# Mutating a minibinder against a DeoR-type helix-turn-helix protein

The surface this binder covers has a helical face rich in arginine and glutamate, next to strands and loops that present tyrosine, leucine and methionine among basic side chains. It belongs to an HTH deoR-type domain-containing protein from Bacteroidota, and the sequence here may be a single domain of it.

Target: MKNKITMDYITYSEKLNYLLEMIEKEQLLSLKQASEKFDCSERTIRRMINMLREQGYQIKYSRKNMIYFIEKSKRTKFGLSSM

Starting minibinder, 64 residues: SLRRLLRRVRRQFPSLSPPLQQEVTSLLRFIGETIRDFEQRGGSREDAMRDVRGAMELIEQILN

Folding the sequences together gives this model.
């Protein structure tokens, strides 16, 4: 049912938000997986991850769980650090 | 440094599980493509180095 033309016009910003959500939900297993999902190169996916890291998201890879994740502070310093 | 990381990869790669091998391979491909693109088309050296370093950090997390 989804319009193919609509997916072709999804902005880089919207793809970046979808990628972030995927990582937050611990659903990103590999660069290849994301490349296929967003129909872009693995290089583009890696650059998007770099962009998210520049925005402050501590994106790392868990060898144990074989997944990308966002590392949270040992303390609750996200909203509180702005105090 | 990249040279030191590549030696670690060569040493540890056979002991990684297939999903980890695949991810290291993808990250190494990204590093190579980034360097080649910069050498052929120029652009921001700073951006290329940042991209490479970011990928290297992820590989280090896979290698432990």
């Amino acid at each position: 049912m989804k319009n193919k033309i609509t997916m072709d016009y999804i902005t880089y910003s919207e793809k970046l938000n979808y990628l972030l959500e995927m990582i937050e939900k611990e659903q990103l297993l590999s660069l290849k997986q994301a490349s296929e999902k967003f129909d872009c190169s693995e290089r583009t996916i890696r650059r998007m991850i770099n962009m998210l890291r520049e925005q402050g998201y501590q994106i790392k890879y868990s060898r144990k769980n074989m997944i990308y994740f966002i590392e949270k502070s040992k303390r609750t310093k996200f909203g509180l650090s702005s105090m | 440094s990249l040279r030191r990381l590549l030696r670690r990869v060569r040493r540890q790669f056979p002991s990684l599980s297939p999903p980890l091998q695949q991810e290291v391979t993808s990250l190494l491909r990204f590093i190579g493509e980034t360097i080649r693109d910069f050498e052929q088309r120029g652009g921001s050296r700073e951006d290329a180095m940042r991209d490479v370093r970011g990928a290297m950090e992820l590989i280090e997390q896979i290698l432990n």

All structures and effects on binding here are computed, not measured. Each candidate is made from the best design so far, called the baseline, and compared with it. Mutations are always in the binder.

## 1. Ser17

With methionine in place of Ser17, predicted binding is greatly reduced. This loop serine only grazes target Met66, and the candidate has no reliable bound pose, so the contacts leave the loss unexplained.

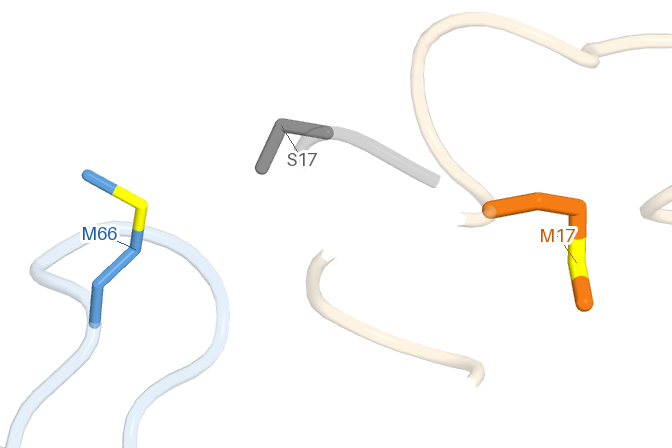
Methionine (orange) in place of Ser17 (gray), overlaid on the baseline pose beside target Met66 (blue). Dashes in these pictures mark polar contacts in a single prediction; the discussion ignores those that don't recur across predictions.

## 2. Leu16 and Glu23

The candidate with phenylalanine in place of Leu16 and valine in place of Glu23 is modelled as a severely compromised binder, with no dependable placement. Leu16, in the loop, merely brushes target Arg63. Glu23, on helix 2, lies against target Ser30, Tyr61 and Tyr68, and hydrogen-bonds to Tyr68 and the Leu31 backbone. A valine side chain cannot form those bonds, a plausible cause, though the phenylalanine may contribute.

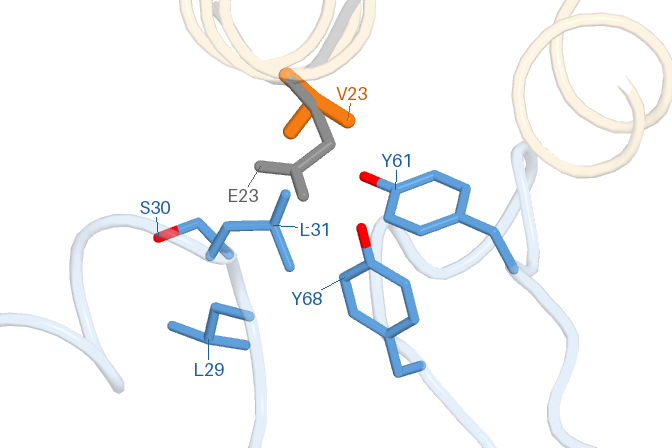
Valine in place of Glu23, overlaid on the baseline pose near target Ser30, Leu31, Tyr61 and Tyr68.

## 3. Leu27

With phenylalanine in place of Leu27, computed binding strength shrinks sharply. The helix 2 leucine rests on target Leu31, whereas the candidate cannot be placed with confidence. A rigid aromatic ring may be too bulky for this spot.

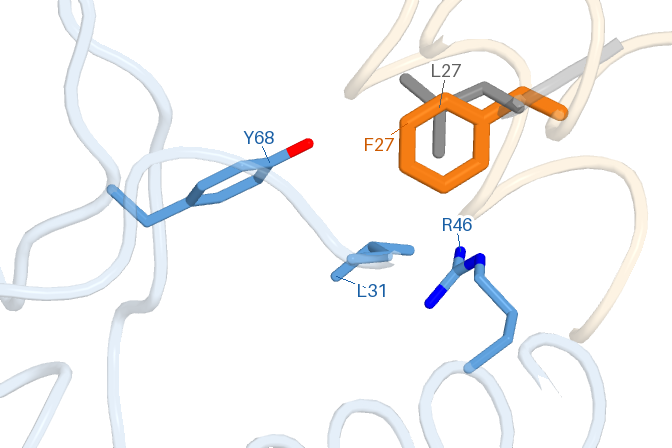
Phenylalanine in place of Leu27, with target Leu31, Arg46 and Tyr68.

## 4. Val24 and Gln40

Given alanine in place of Val24 and arginine in place of Gln40, the target is expected to find the binder a tighter partner. Neither helix 2 position holds a lasting target contact before or after, so contacts do not explain the gain. An indirect effect is possible, since alanine suits helices better than valine does. Both mutations enter the baseline.

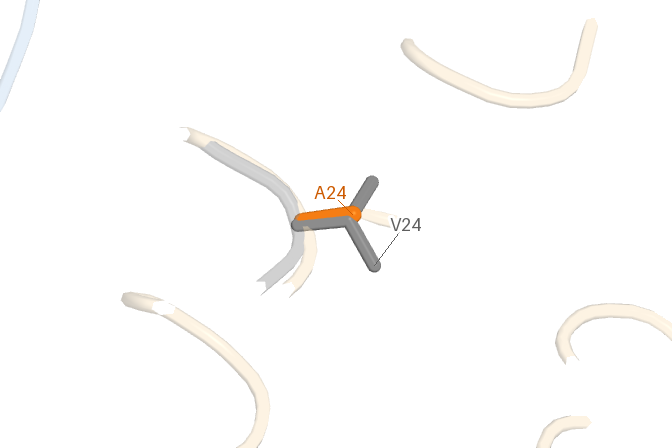
Alanine in place of Val24, with no target residue close enough to draw.

## 5. Ser17 and Phe30

With methionine in place of Ser17 and tyrosine in place of Phe30, predicted binding is enhanced. Met17 settles against target Met66, which serine only grazed. On helix 2, Tyr30 keeps the ring against target Arg43 and Arg46 and adds a hydrogen bond to Asn50. Its packing on target Arg47 goes, as does that of binder Leu58 on target Arg46.

Either new contact could help. Met17 fares badly in candidate 1, so its effect seems to depend on the surrounding sequence. Both mutations carry forward.

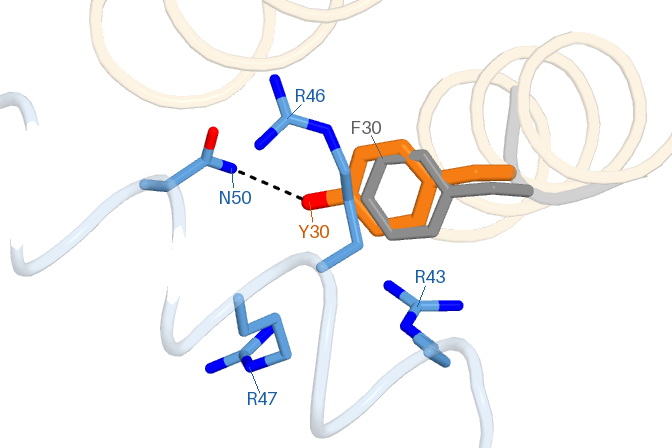
Tyrosine in place of Phe30, with target Arg43, Arg46, Arg47 and Asn50.

## 6. Pro19 and Asn64

The candidate with valine in place of Pro19 and serine in place of Asn64 is modelled as a much poorer binder, and its pose is uncertain. Pro19 sits early in helix 2 against target Met66, while the terminal Asn64 hardly reaches target Arg63. Losing proline's rigidity may matter more, but the pair does not separate the effects.

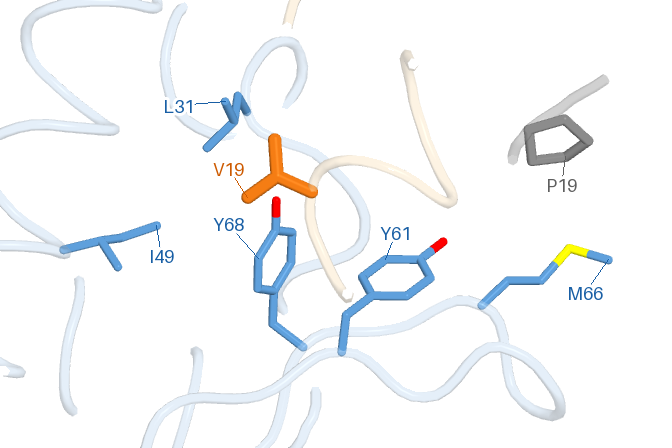
Valine in place of Pro19, overlaid on the baseline pose near target Leu31, Tyr61, Met66 and Tyr68.

## 7. Asp51 and Gln61

With glutamate in place of Asp51 and serine in place of Gln61, both on helix 3, computed binding strength drops. Asp51 hydrogen-bonds to target Asn50 near the like-charged Glu54. Glu51 avoids that repulsion and has a backbone hydrogen bond with Asn50. Ser61 still meets target Tyr61 but loses glutamine's bond to its backbone and the packing on target Lys60. Serine's short reach may outweigh a new contact between binder Leu58 and target Tyr61.

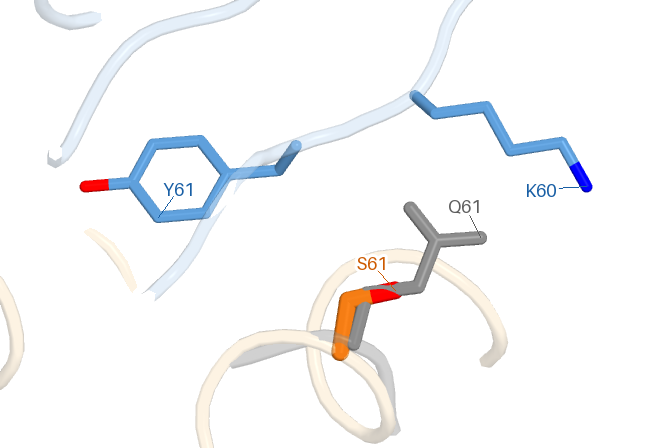
Serine in place of Gln61, with target Lys60 and Tyr61.

## 8. Pro19

If leucine is put in place of Pro19, the target is expected to find the binder a far looser partner. No trustworthy pose shows whether leucine inherits the contact with target Met66. Since valine and leucine are both hydrophobic, proline's shape or backbone constraint is probably what counts.

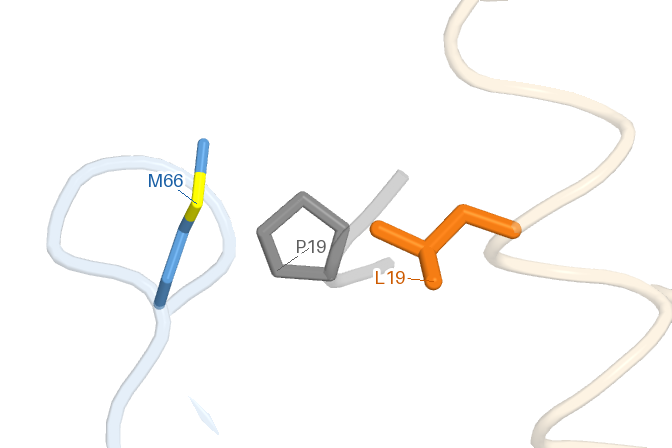
Leucine in place of Pro19, overlaid on the baseline pose beside target Met66.

## 9. Ala55 and Glu57

With valine in place of Ala55 and aspartate in place of Glu57, predicted binding is greatly reduced. The helix 3 contacts change too little to explain it: Asp57 retains the salt bridge to target Arg53, and Val55 skims target Asn50 as well as Arg46. Both new residues are poorer helix formers, which might unsettle this segment.

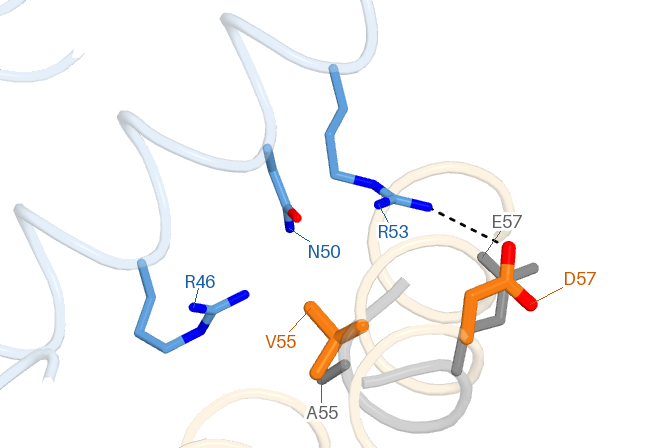
Aspartate in place of Glu57 and valine in place of Ala55, with target Arg46, Asn50 and Arg53.

## 10. Glu23 and Leu58

The candidate with aspartate in place of Glu23 and asparagine in place of Leu58 is modelled as a far weaker binder that lacks a convincing pose. Aspartate keeps the charge but may fall short of target Tyr68 and the Leu31 backbone. Asparagine puts a polar amide where leucine lies against target Lys60 and Tyr68. Either could be responsible.

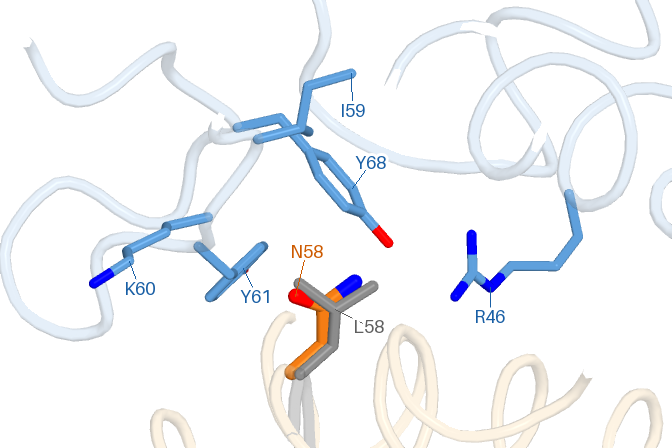
Asparagine in place of Leu58, overlaid on the baseline pose near target Lys60, Tyr61 and Tyr68.

## 11. Ile62

With threonine in place of Ile62, computed binding strength falls steeply and the pose becomes unreliable. Near the end of helix 3, isoleucine presses on target Tyr61 and has a backbone hydrogen bond with Arg63. Threonine is similarly branched but smaller and polar, suggesting that the tyrosine needs hydrophobic cover.

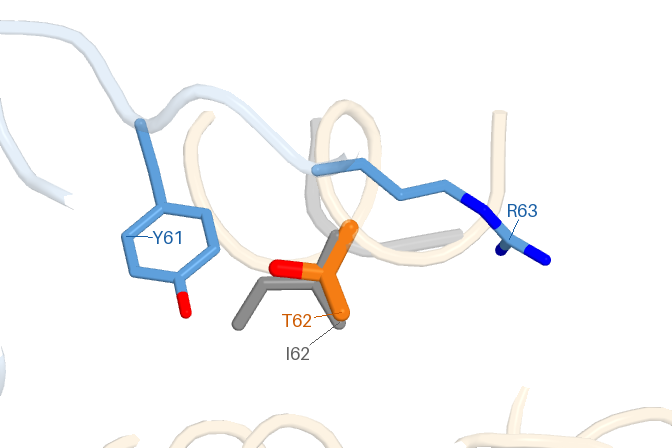
Threonine in place of Ile62, overlaid on the baseline pose beside target Tyr61 and Arg63.

## 12. Arg29 and Asn64

Given lysine in place of Arg29 and phenylalanine in place of Asn64, the target is expected to find the binder a looser partner. Arg29, on helix 2, forms a salt bridge with target Glu42, whereas lysine holds no consistent contact. Position 64 only brushes target Arg63 either way. The lost bridge is the likelier cause, perhaps because it needs arginine's longer reach.

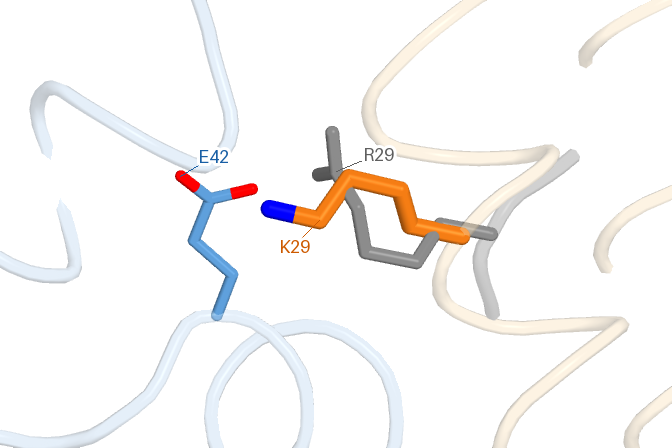
Lysine in place of Arg29, with target Glu42.

## 13. Leu20 and Glu23

With proline in place of Leu20 and tyrosine in place of Glu23, predicted binding is severely reduced, and no clear pose emerges. Leu20 nestles among target Tyr61, Arg63 and Met66. Proline would probably cover less of them and could distort helix 2, while tyrosine replaces a hydrogen-bonding carboxylate with a bulky ring.

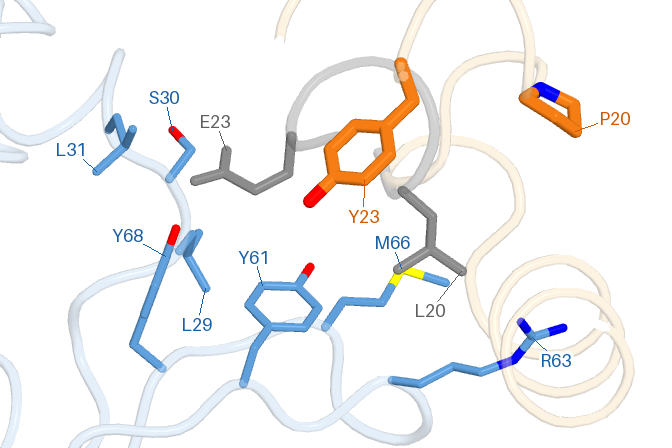
Tyrosine in place of Glu23 and proline in place of Leu20, overlaid on the baseline pose near target Leu31, Tyr61, Arg63, Met66 and Tyr68.

## 14. Leu16 and Leu63

The candidate with asparagine in place of Leu16 and alanine in place of Leu63 is modelled as a badly compromised binder of uncertain placement. Leu16 scarcely meets target Arg63, and Leu63 has a backbone hydrogen bond with it that alanine could also make. These contacts explain little, and the leucines may instead support the binder's own fold.

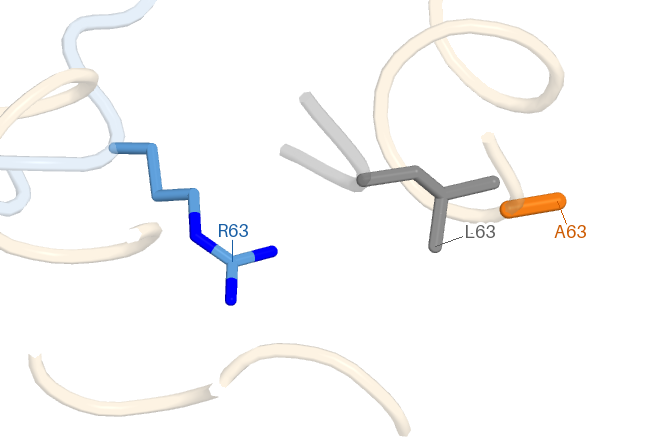
Alanine in place of Leu63, overlaid on the baseline pose beside target Arg63.

## 15. Leu20 and Tyr30

With tyrosine in place of Leu20 and methionine in place of Tyr30, computed binding strength shrinks greatly, leaving no dependable pose. Tyrosine may crowd leucine's place among target Tyr61, Arg63 and Met66. Methionine offers neither a flat ring for target Arg43 and Arg46 nor a hydroxyl for Asn50.

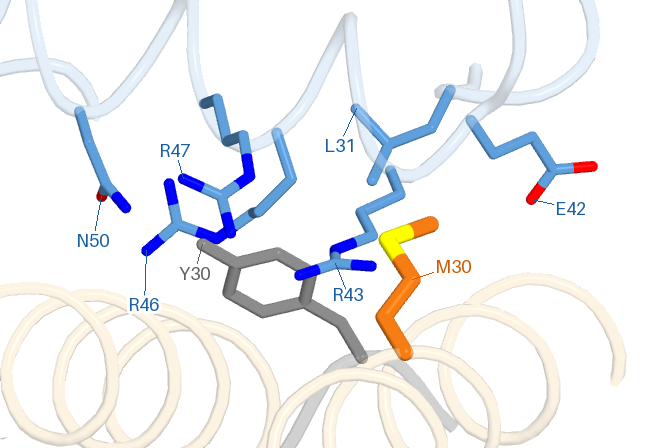
Methionine in place of Tyr30, with target Arg43, Arg46, Arg47 and Asn50.

## 16. Tyr30 and Arg50

Given phenylalanine in place of Tyr30 and serine in place of Arg50, the target is expected to find the binder an essentially unchanged partner. Phe30 stays against target Arg43 and Arg46 but lacks the bond to Asn50. On helix 3, Ser50 gives up the salt bridge to target Glu54 and just grazes Asn50. Both lost interactions look dispensable, unless the mutations offset each other. The baseline stays.

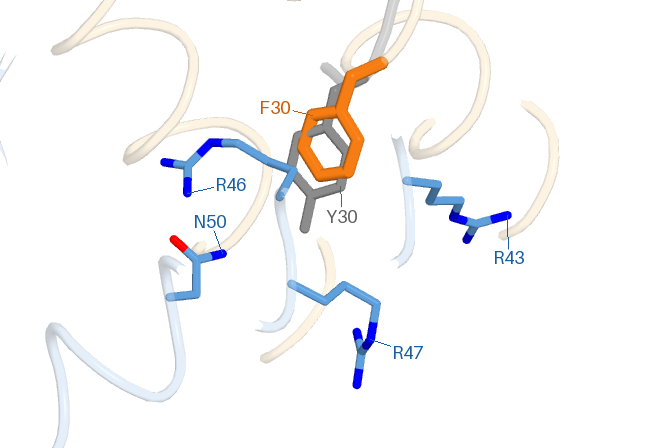
Phenylalanine in place of Tyr30, with target Arg43, Arg46, Arg47 and Asn50.

## 17. Asp51

With asparagine in place of Asp51, predicted binding is much reduced. The repulsion near target Glu54 disappears, but the hydrogen bond to target Asn50 fades to a glancing touch. That bond, or a negative charge near this arginine-rich face, may be worth more than the repulsion costs.

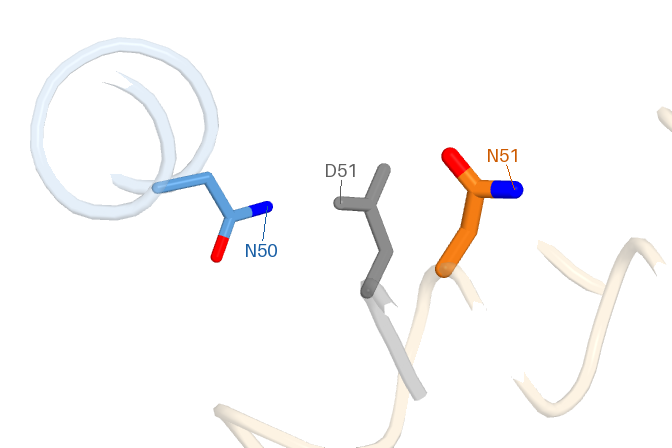
Asparagine in place of Asp51, with target Asn50.

## 18. Leu58

With isoleucine in place of Leu58, computed binding strength grows. Isoleucine keeps the contacts with target Lys60 and Tyr68 and also reaches Tyr61, while binder Gln61 stops packing against that tyrosine. The side chain's size is unchanged, so branching closer to the backbone seems to fit this patch better. The mutation is kept.

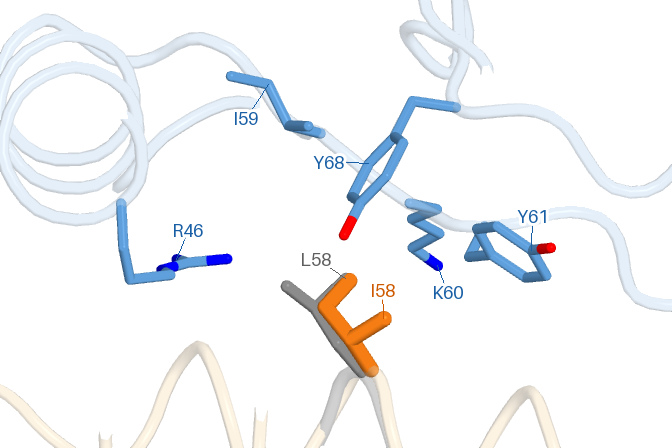
Isoleucine in place of Leu58, with target Lys60, Tyr61 and Tyr68.

## What this target wants

Candidate 18 is the best design overall, with a confidently modelled interface and far better predicted binding than the start. It carries the new residues Met17, Ala24, Tyr30, Arg40 and Ile58.

Final sequence: SLRRLLRRVRRQFPSLMPPLQQEATSLLRYIGETIRDFERRGGSREDAMRDVRGAMEIIEQILN

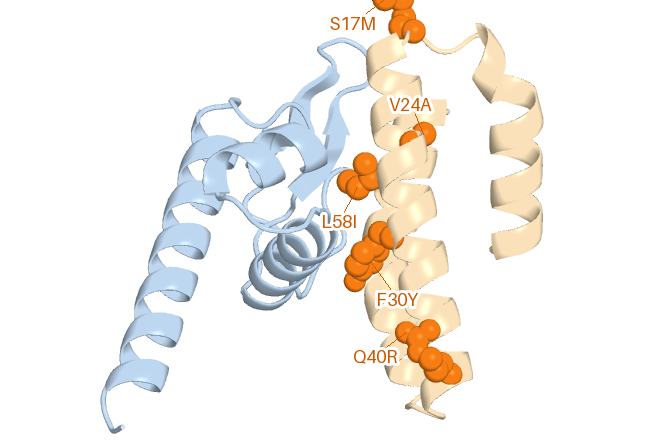
The final complex, with the target pale blue, the binder pale orange and side chains that differ from the start as orange spheres.

The predictions favor closely fitted hydrophobic side chains over target Leu31, Tyr61, Met66 and Tyr68, supplied by binder Pro19, Leu20, Leu27, Ile58 and Ile62. Among them sits Glu23, bonding to target Tyr68 and the Leu31 backbone. Every candidate replacing it fares far worse, although each has a second mutation. Binder Gln61 adds a bond to the target Tyr61 backbone.

On the charged face, the predictions favor an aromatic ring at binder position 30 against target Arg43 and Arg46, arginine at 29 for target Glu42, and aspartate at 51 beside target Asn50. Binder Met17, Ala24 and Arg40 come from favorable pairs, with their separate contributions unresolved.

The predictions disfavor replacing the binder's Pro19, an aromatic ring at 27, a small polar residue at 62 and a neutral amide at 51. Paired mutations also suggest caution with shortening polar side chains or stripping the leucines at 16 and 63. Similar chemistry is no guarantee against this target, where reach and branching appear to matter alongside charge.